# A minibinder against a peptidase M23 domain-containing protein

The target was a peptidase M23 domain-containing protein from Hyphomicrobiales, possibly a single domain of it.

Target sequence: MRFYHILAVLLGSLIIQPFGAFARECPAVSTKASPVDAAIQRPFGYRMHPILGKAVLHPALVFSTRAGLAVRAMQGGRLIKFEAAPDGGGFIWIRHSDGTELRYGPLLASALRFGACVAAGAWLGETMPAPLTLTMRREGHWVDPKRWLEGAP

Starting binder, 76 residues: MLEILKKFLAHLERQLAYVENNKNDGKRFEIRLDPDADGSPDSPDFPYYVEDLKKDEAIEYLKDNIKITKAKIAAA

A model of the two together, with the target as the first chain:
């Protein structure tokens, strides 16, 4: 039996009552609002590869951002990964209750803690000089995040 | 430029070796195809061109792309 069951007596890998509450308490709400006040510069989709001469997937939305714009969560969820970028910013992954994972960056992240919950619309940080990118994964596949944005064609 | 093609070829060959050395447990490999493997002007940490393939498909795909790239180098 996993160590998980032993900790259920005292709360999983955490002390506080109960481990299930820690896992369950992230918001299930999604917003249809863009994560940043900027136009989409580069859409998700297949593009002709300049060397290979065949279509290859571009799996992200790239926004026409400048440094210092607010970045807000599209979906409530749990911060499951933080990746530092070479320029001092980072990329964050937030997992929604339905298993959807969104990656935001590069950004100067707020004081978010690994494993913390974020609400939809919560301030995640600020854009860097490099353009903000957004990717979405569902069931191990890249999917187009634009389908979740209000007013997207 | 011939140097860009040679760097891209090396990048594909490194990925092929990585995929070949991993277990075939049904997981997918993220195959990165950015022409400039040492960074991108838009986002150096995020690929613009990617495929998401199981091991056997990833190996076949990478070998095909290596063949294409070698042909372009030979024609340069």
């Amino acid at each position: 039996m996993r160590f998980y069951h032993i900790l259920a007596v005292l709360l999983g890998s955490l002390i506080i009552q109960p481990f299930g509450a820690f896992a369950r308490e992230c918001p299930a709400v999604s917003t249809k609002a863009s994560p940043v006040d900027a136009a989409i510069q580069r859409p998700f989709g297949y593009r002709m590869h300049p060397i290979l001469g065949k279509a290859v997937l571009h799996p992200a939305l790239v926004f026409s951002t400048r440094a210092g714009l607010a970045v807000r969560a599209m979906q409530g969820g749990r911060l499951i990964k933080f990746e530092a970028a070479p320029d001092g910013g980072g990329f964050i992954w937030i997992r929604h209750s339905d298993g959807t994972e969104l990656r935001y960056g590069p950004l100067l992240a707020s004081a978010l803690r690994f494993g913390a919950c974020v609400a939809a619309g919560a301030w995640l940080g600020e854009t860097m000089p490099a353009p903000l990118t957004l990717t979405m994964r569902r069931e191990g596949h890249w999917v187009d995040p634009k389908r979740w944005l209000e007013g997207a064609p | 430029m011939l140097e860009i093609l040679k760097k891209f070829l090396a990048h594909l060959e490194r990925q092929l070796a990585y995929v070949e050395n991993n277990k075939n447990d049904g997981k997918r490999f993220e195959i990165r195809l950015d022409p400039d493997a040492d960074g991108s002007p838009d986002s150096p940490d995020f690929p613009y061109y990617v495929e998401d393939l199981k091991k056997d498909e990833a190996i076949e795909y990478l070998k095909d792309n290596i063949k294409i790239t070698k042909a372009k180098i030979a024609a340069a």

The site was built from strands and loops. In the starting model, the target's H49, P50, I51 and L52 met binder helices and loops, its L57 paired with a binder strand, and its K54 and R137 faced binder carboxylates. Every structure described here was computed, as was every gain or loss of binding; none was measured. Each step applied mutations to the baseline, the best design up to that point.

## Step 1: L to I at position 33, V to T at position 50

Binder L33 made a backbone hydrogen bond to target H49 and lay against target L52 and V56. Binder V50 paired backbones with target L57 and touched target P59. With both mutations in place, the binder roughly matched the baseline in predicted binding, and the baseline stood.

In a shifted pose, I33 kept leucine's contacts and added packing against target H49, while T50 lost the pairing. A small gain may have offset a small loss.

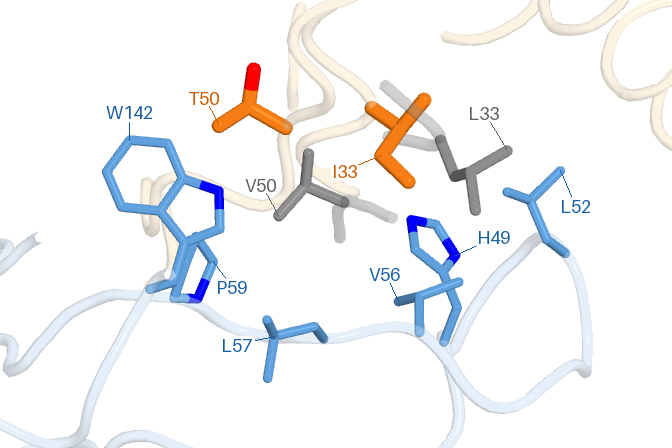
L to I at position 33 and V to T at position 50 near target H49, V56 and L57, with old side chains gray, new ones orange and target residues blue. Dashes in these pictures mark polar contacts in a single prediction; the discussion ignores those that don't recur across predictions.

## Step 2: L to F at position 33, F to W at position 46

Binder L33 sat beside target H49, L52 and V56, and binder F46 rested on target P59, A60 and T135. The predicted outcome was a large loss, and the pair was dropped.

The variant could not be placed reliably. Both side chains had grown, so crowding was a possible cause.

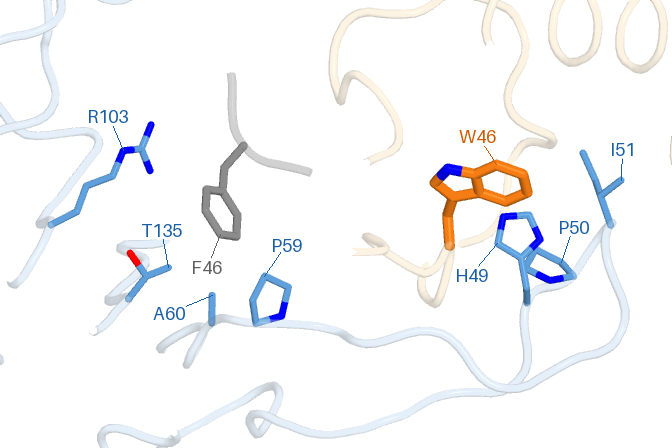
F to W at position 46, overlaid on the earlier pose near target P59, A60 and T135.

## Step 3: F to S at position 8, Y to Q at position 49, K to R at position 72

Binder F8 covered target H49, I51 and L52, and binder Y49 covered target H49, P50 and V56. Binder K72 hydrogen-bonded to the backbone of target I51. Computed binding was judged far worse, and the baseline stayed.

No dependable pose emerged. Replacing two aromatic rings with smaller polar groups probably left this largely nonpolar patch poorly covered.

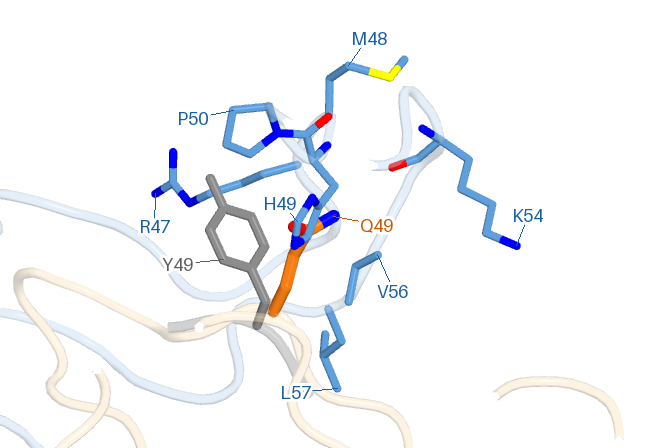
Y to Q at position 49, overlaid on the earlier pose near target H49, P50 and V56.

## Step 4: L to Y at position 33, D to F at position 52

Binder L33 supplied the backbone hydrogen bond to target H49, and binder D52 formed a salt bridge with target R137. Introducing these mutations lowered predicted binding, and neither was kept.

Y33 still packed against target H49, L52 and V56 but lacked the hydrogen bond, and F52 touched target W142. The extra aromatic surface apparently did not repay the polar interactions lost.

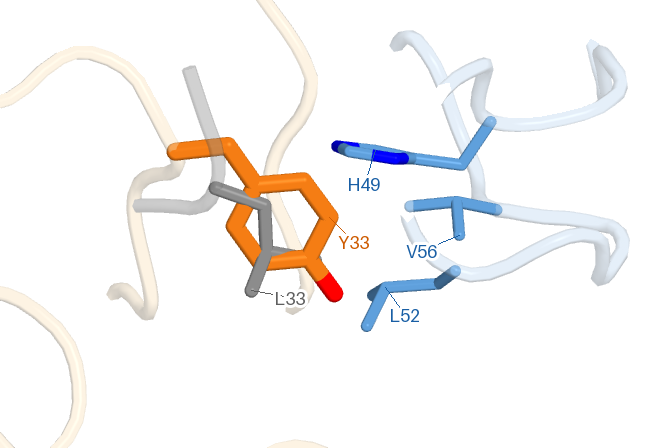
L to Y at position 33 beside target H49, L52 and V56.

## Step 5: R to T at position 28, Y to R at position 48

Binder R28 touched target H141, and binder Y48 lay against target R42 and H58. This variant outperformed the baseline in the prediction and replaced it.

T28 made no lasting contact, while binder F46 gained target T133. Binder R48 kept its contact with target H58 but brought a positive charge near target R42, normally a penalty. The contacts did not readily explain the gain.

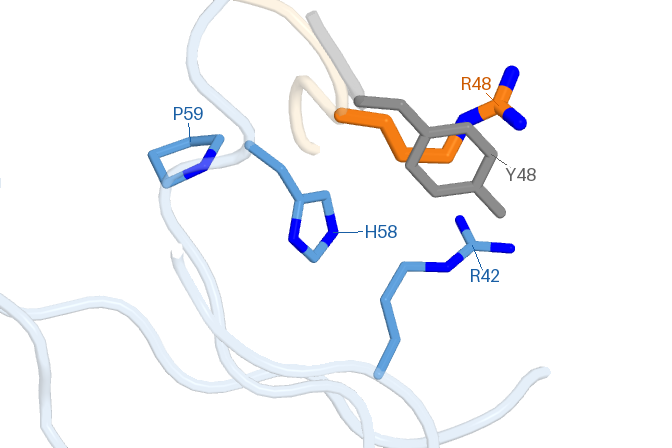
Y to R at position 48 beside target R42, H58 and P59.

## Step 6: P to I at position 47, N to D at position 65, A to Q at position 76

Binder P47 grazed target P59, binder N65 touched target L52 and hydrogen-bonded to target K54, and binder A76 had no stable contact. The modelled outcome was an improvement, and all three were carried forward.

I47 packed against target P59 and R103, D65 formed a salt bridge with target K54, and Q76 stayed uninvolved. Binder P44 reached target E83 and A84, while binder F46 traded target A60, T133 and T135 for P106. Either the new charge pair or the reseated loop could have helped.

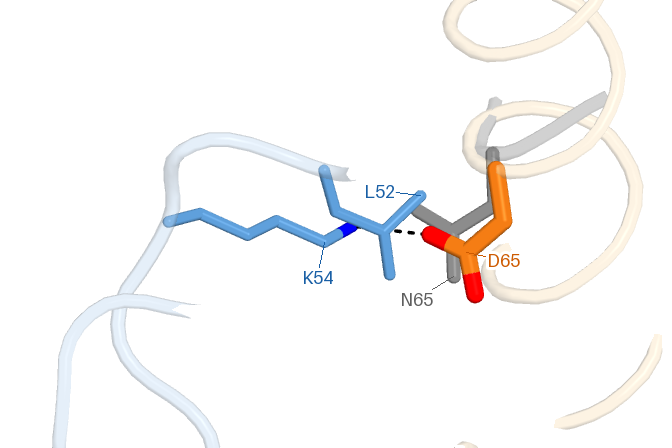
N to D at position 65 beside target L52 and K54.

## Step 7: E to D at position 30, Y to F at position 49

Binder E30 lay against target W142, and binder Y49 against target H49, P50 and V56. Predicted binding was judged much worse, so both were discarded.

The pose moved, leaving D30 without a partner and F49 only brushing target V56, L57 and P59. Each mutation removed very little, suggesting that glutamate's reach, tyrosine's hydroxyl or both helped seat the binder.

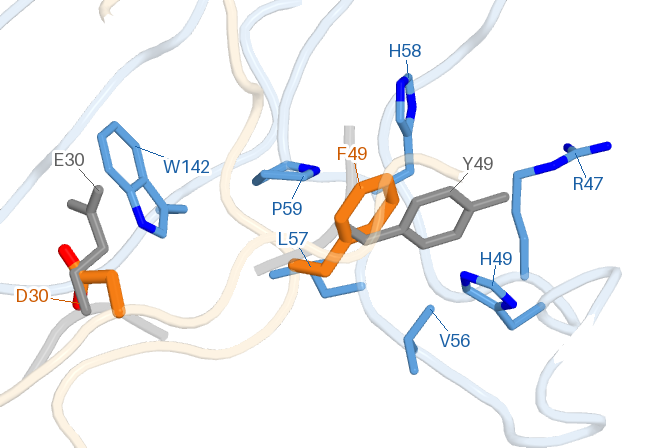
E to D at position 30 and Y to F at position 49 near target H49, V56 and W142.

## Step 8: P to V at position 35, R to L at position 48

Binder P35 rested on target P50 and I51, and binder R48 on target H58. Introducing the pair sharply lowered computed binding, and the baseline remained.

In the altered pose, V35 retained only target I51, L48 met target H49 and H58, and binder P44 left target E83 and A84. Proline restricts the backbone, so its removal may have loosened the loop.

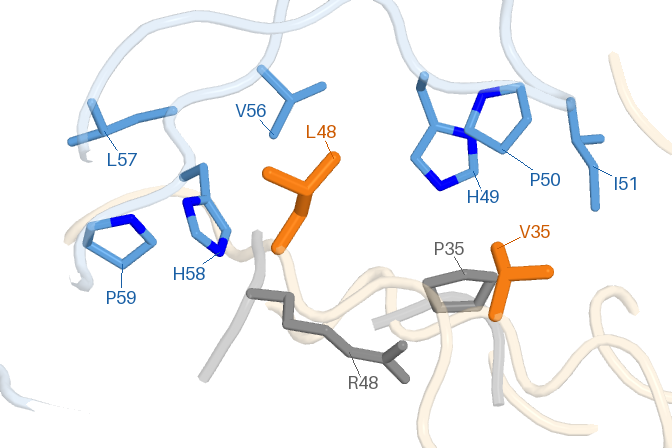
P to V at position 35 and R to L at position 48 near target P50, I51 and H58.

## Step 9: N to D at position 24, R to L at position 48

Binder N24 had no regular contact, and binder R48 touched target H58. With these mutations in place, the binder far outperformed the baseline in predicted binding and became the new one.

D24 stayed off the interface, while L48 lightly touched target R42, L57, H58, P59, A60, V62 and T133. Binder P44 gained target A85, and the backbone of binder F46 hydrogen-bonded to target R103. Removing a positive charge near target arginines plausibly helped the loop settle. The contrast with step 8 suggested that V35 had been harmful there, although a contribution from D24 here could not be excluded.

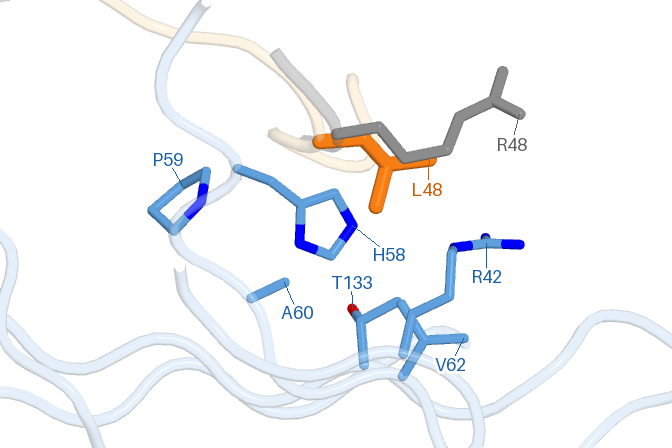
R to L at position 48 among target R42, H58, P59 and V62.

## Step 10: D to E at position 45, D to L at position 65

Binder D45 made a backbone hydrogen bond to target R103, and binder D65 paired with target K54. The computed outcome was a heavy loss, and neither mutation was retained.

E45 formed a salt bridge with target R42 instead, and L65 touched target L52 but could not balance the lysine's charge. Binder E30 also lost its salt bridge to target R137. The new charge pair seemed a poor exchange for those given up.

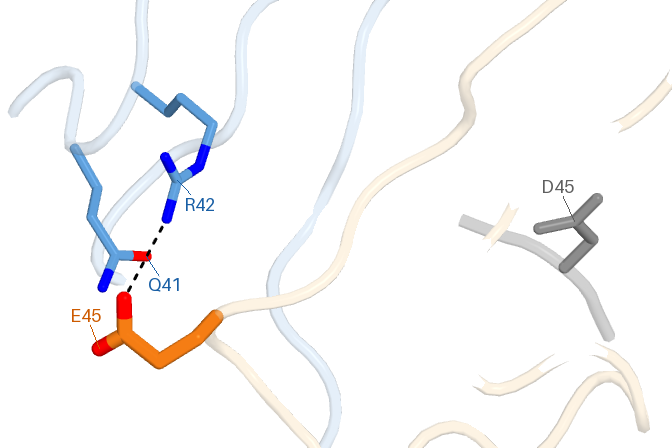
D to E at position 45 beside target Q41 and R42.

## Step 11: I to P at position 47, L to Y at position 48

Binder I47 packed against target R103 and W142, while binder L48 skimmed the surface around target H58. Binding of this return to the starting residues was predicted to be far worse, and the baseline held.

P47 met target H58, and Y48 lay on target H49, V56 and H58. Binder P44 lost target E83 and A84, and binder D45 lost target R103. The two aliphatic residues together therefore appeared to support the loop's placement.

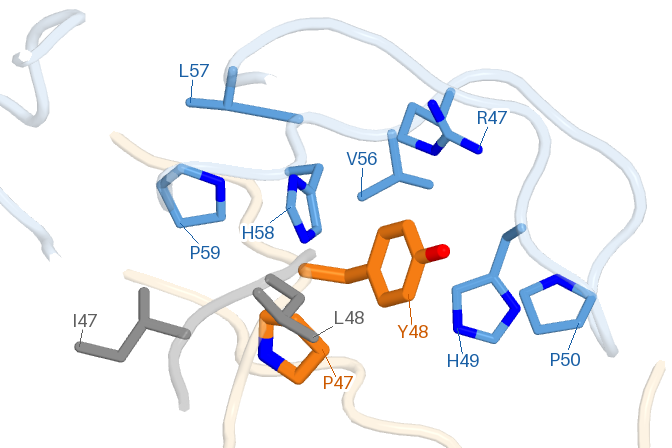
I to P at position 47 and L to Y at position 48 near target H49, V56 and H58.

## Step 12: E to I at position 30, I to W at position 47, K to Y at position 72

Binder E30 paired with target R137 and touched target W142, binder I47 met target R103 and W142, and binder K72 lay on target I51. Introducing the three mutations greatly lowered modelled binding, and they were set aside.

Y72 kept its contact as the pose shifted, but I30 disengaged and W47 only skimmed target L57 through A60. The missing charge and the bulky indole were both plausible causes.

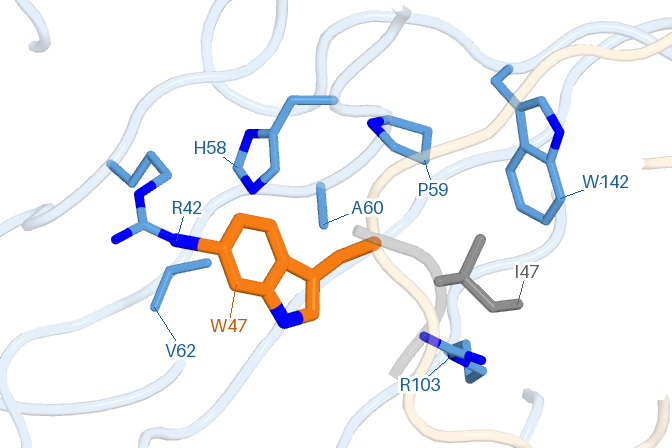
I to W at position 47 near target H58, P59, R103 and W142.

## Step 13: L to M at position 48, Y to F at position 49, I to F at position 68

Binder L48 sat loosely near target H58, binder Y49 covered target H49, P50 and V56, and binder I68 touched target L52. The variant fell far short of the baseline in the prediction and was not adopted.

M48 packed against target H58 and V62, F49 added target R47, and F68 kept target L52. However, binder F46, E51 and D64 lost polar bonds to target R103, L57 and K54, respectively. Nonpolar contact may have come at the cost of hydrogen-bond geometry.

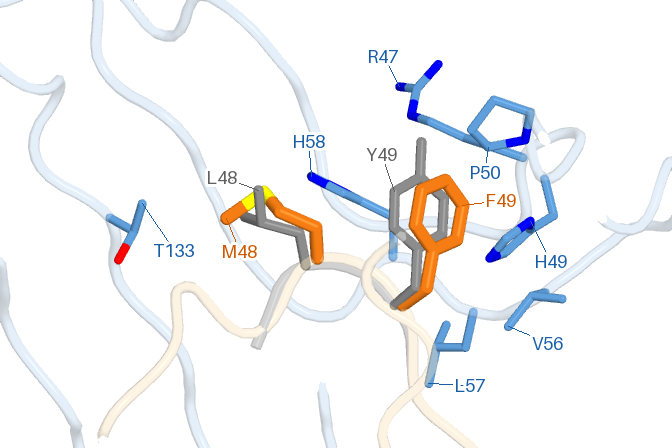
L to M at position 48 and Y to F at position 49 near target H49, V56 and H58.

## Step 14: L to N at position 5, V to A at position 50

Binder L5 touched target I51, while binder V50 paired with target L57 and packed against target P59 and W142. The predicted outcome was a large loss, leaving the baseline unchanged.

N5 and A50 made only glancing contacts, and binder E30 lost its salt bridge. Polar asparagine was probably a poor partner for isoleucine, and alanine lacks valine's preference for strands.

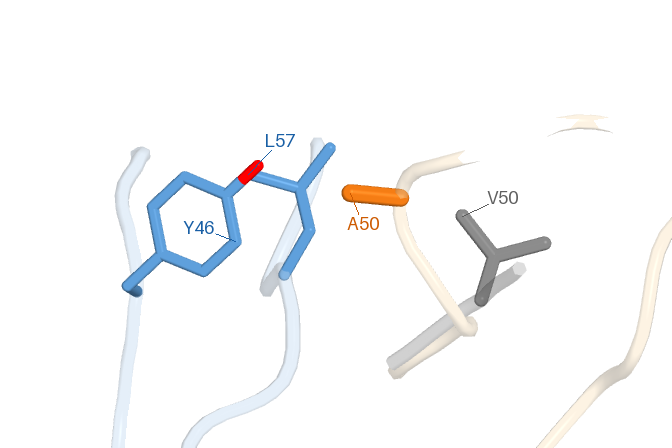
V to A at position 50 near target Y46 and L57.

## Step 15: P to R at position 44, L to Y at position 48

Binder P44 nestled against target E83, A84, A85 and F91, and binder L48 bordered target H58. Computed binding was judged far worse, and both mutations were dropped.

The pose changed, with R44 on target P131, Y48 on target H49 and P50, and binder F46 off target F91. Despite the nearby glutamate, proline's site seemed to suit a compact ring, though Y48 could also have displaced the loop.

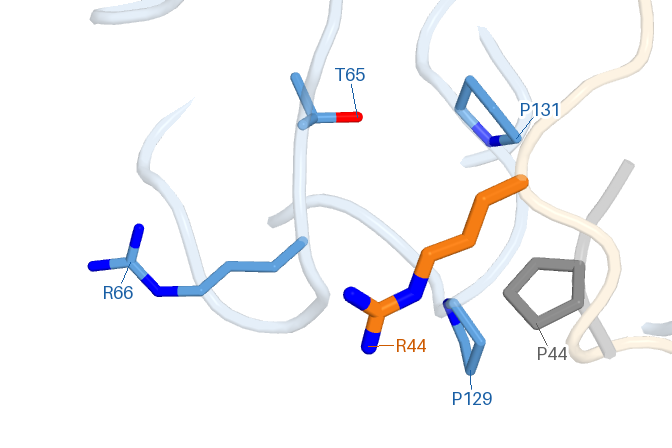
P to R at position 44 near target P129 and P131.

## Step 16: F to T at position 46, V to A at position 50

Binder F46 contacted target F91, P106, A130 and T133, and binder V50 held the pairing with target L57. Introducing the smaller residues steeply lowered predicted binding, so the baseline was kept.

The binder shifted, T46 merely brushed target H58 and P59, and A50 lost contact. Threonine probably could not fill the space vacated by the ring, though A50 may have shared the blame.

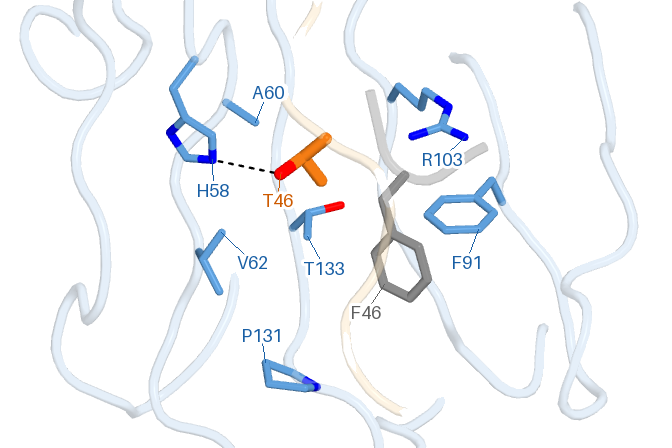
F to T at position 46 near target H58, F91 and T133.

## Step 17: E to M at position 30, L to Q at position 48

Binder E30 engaged target R137 and W142, and binder L48 made light contacts around target H58. With both mutations in place, the binder greatly underperformed the baseline in the prediction, and neither was kept.

In a displaced pose, M30 had no stable partner, Q48 only grazed target V56, and binder P44 left target E83, A84 and A85. Methionine offered length without charge and glutamine added polarity; either could have unseated the binder.

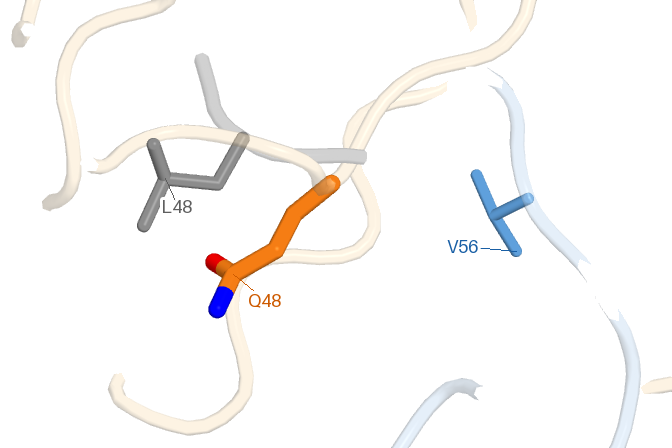
L to Q at position 48 near target V56.

## What the target wanted from a binder

The best design came from step 9, and its predicted binding was far better than that of the start, with a confidently modelled interface. It carried D24, T28, I47, L48, D65 and Q76.

Final sequence: MLEILKKFLAHLERQLAYVENNKDDGKTFEIRLDPDADGSPDSPDFILYVEDLKKDEAIEYLKDDIKITKAKIAAQ

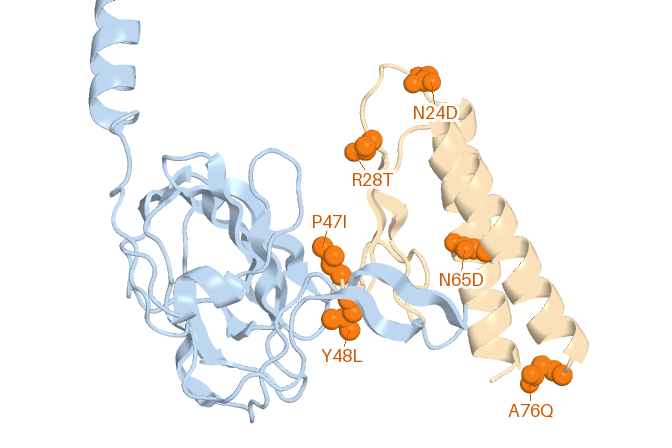
The final complex, with the target pale blue, the binder pale orange and side chains that differ from the start as orange spheres.

No mutation was tested alone, so these preferences remained inferences. The predictions favored nonpolar cover for target H49 through L52, supplied by binder L5, F8, P35, Y49 and I68, with leucine or isoleucine at position 33. They favored valine at position 50 for strand pairing with target L57, and carboxylates opposite two positive charges: binder E30 and D52 for target R137, and binder D64 and D65 for target K54.

In the binder's loop, they favored compact P44 and aromatic F46 against target F91, backbone hydrogen bonds from D45 and F46 to target R103, and medium-sized aliphatic side chains at positions 47 and 48.

The changes to avoid, judging by the variants that lost predicted binding, were large rings at positions 33 and 47, removal of the prolines at 35 and 44, loss of the carboxylates at 30, 52 and 65, and shrinkage of the nonpolar anchors. Even conservative replacements of binder E30, D45 or Y49 appeared only in much weaker predicted binders.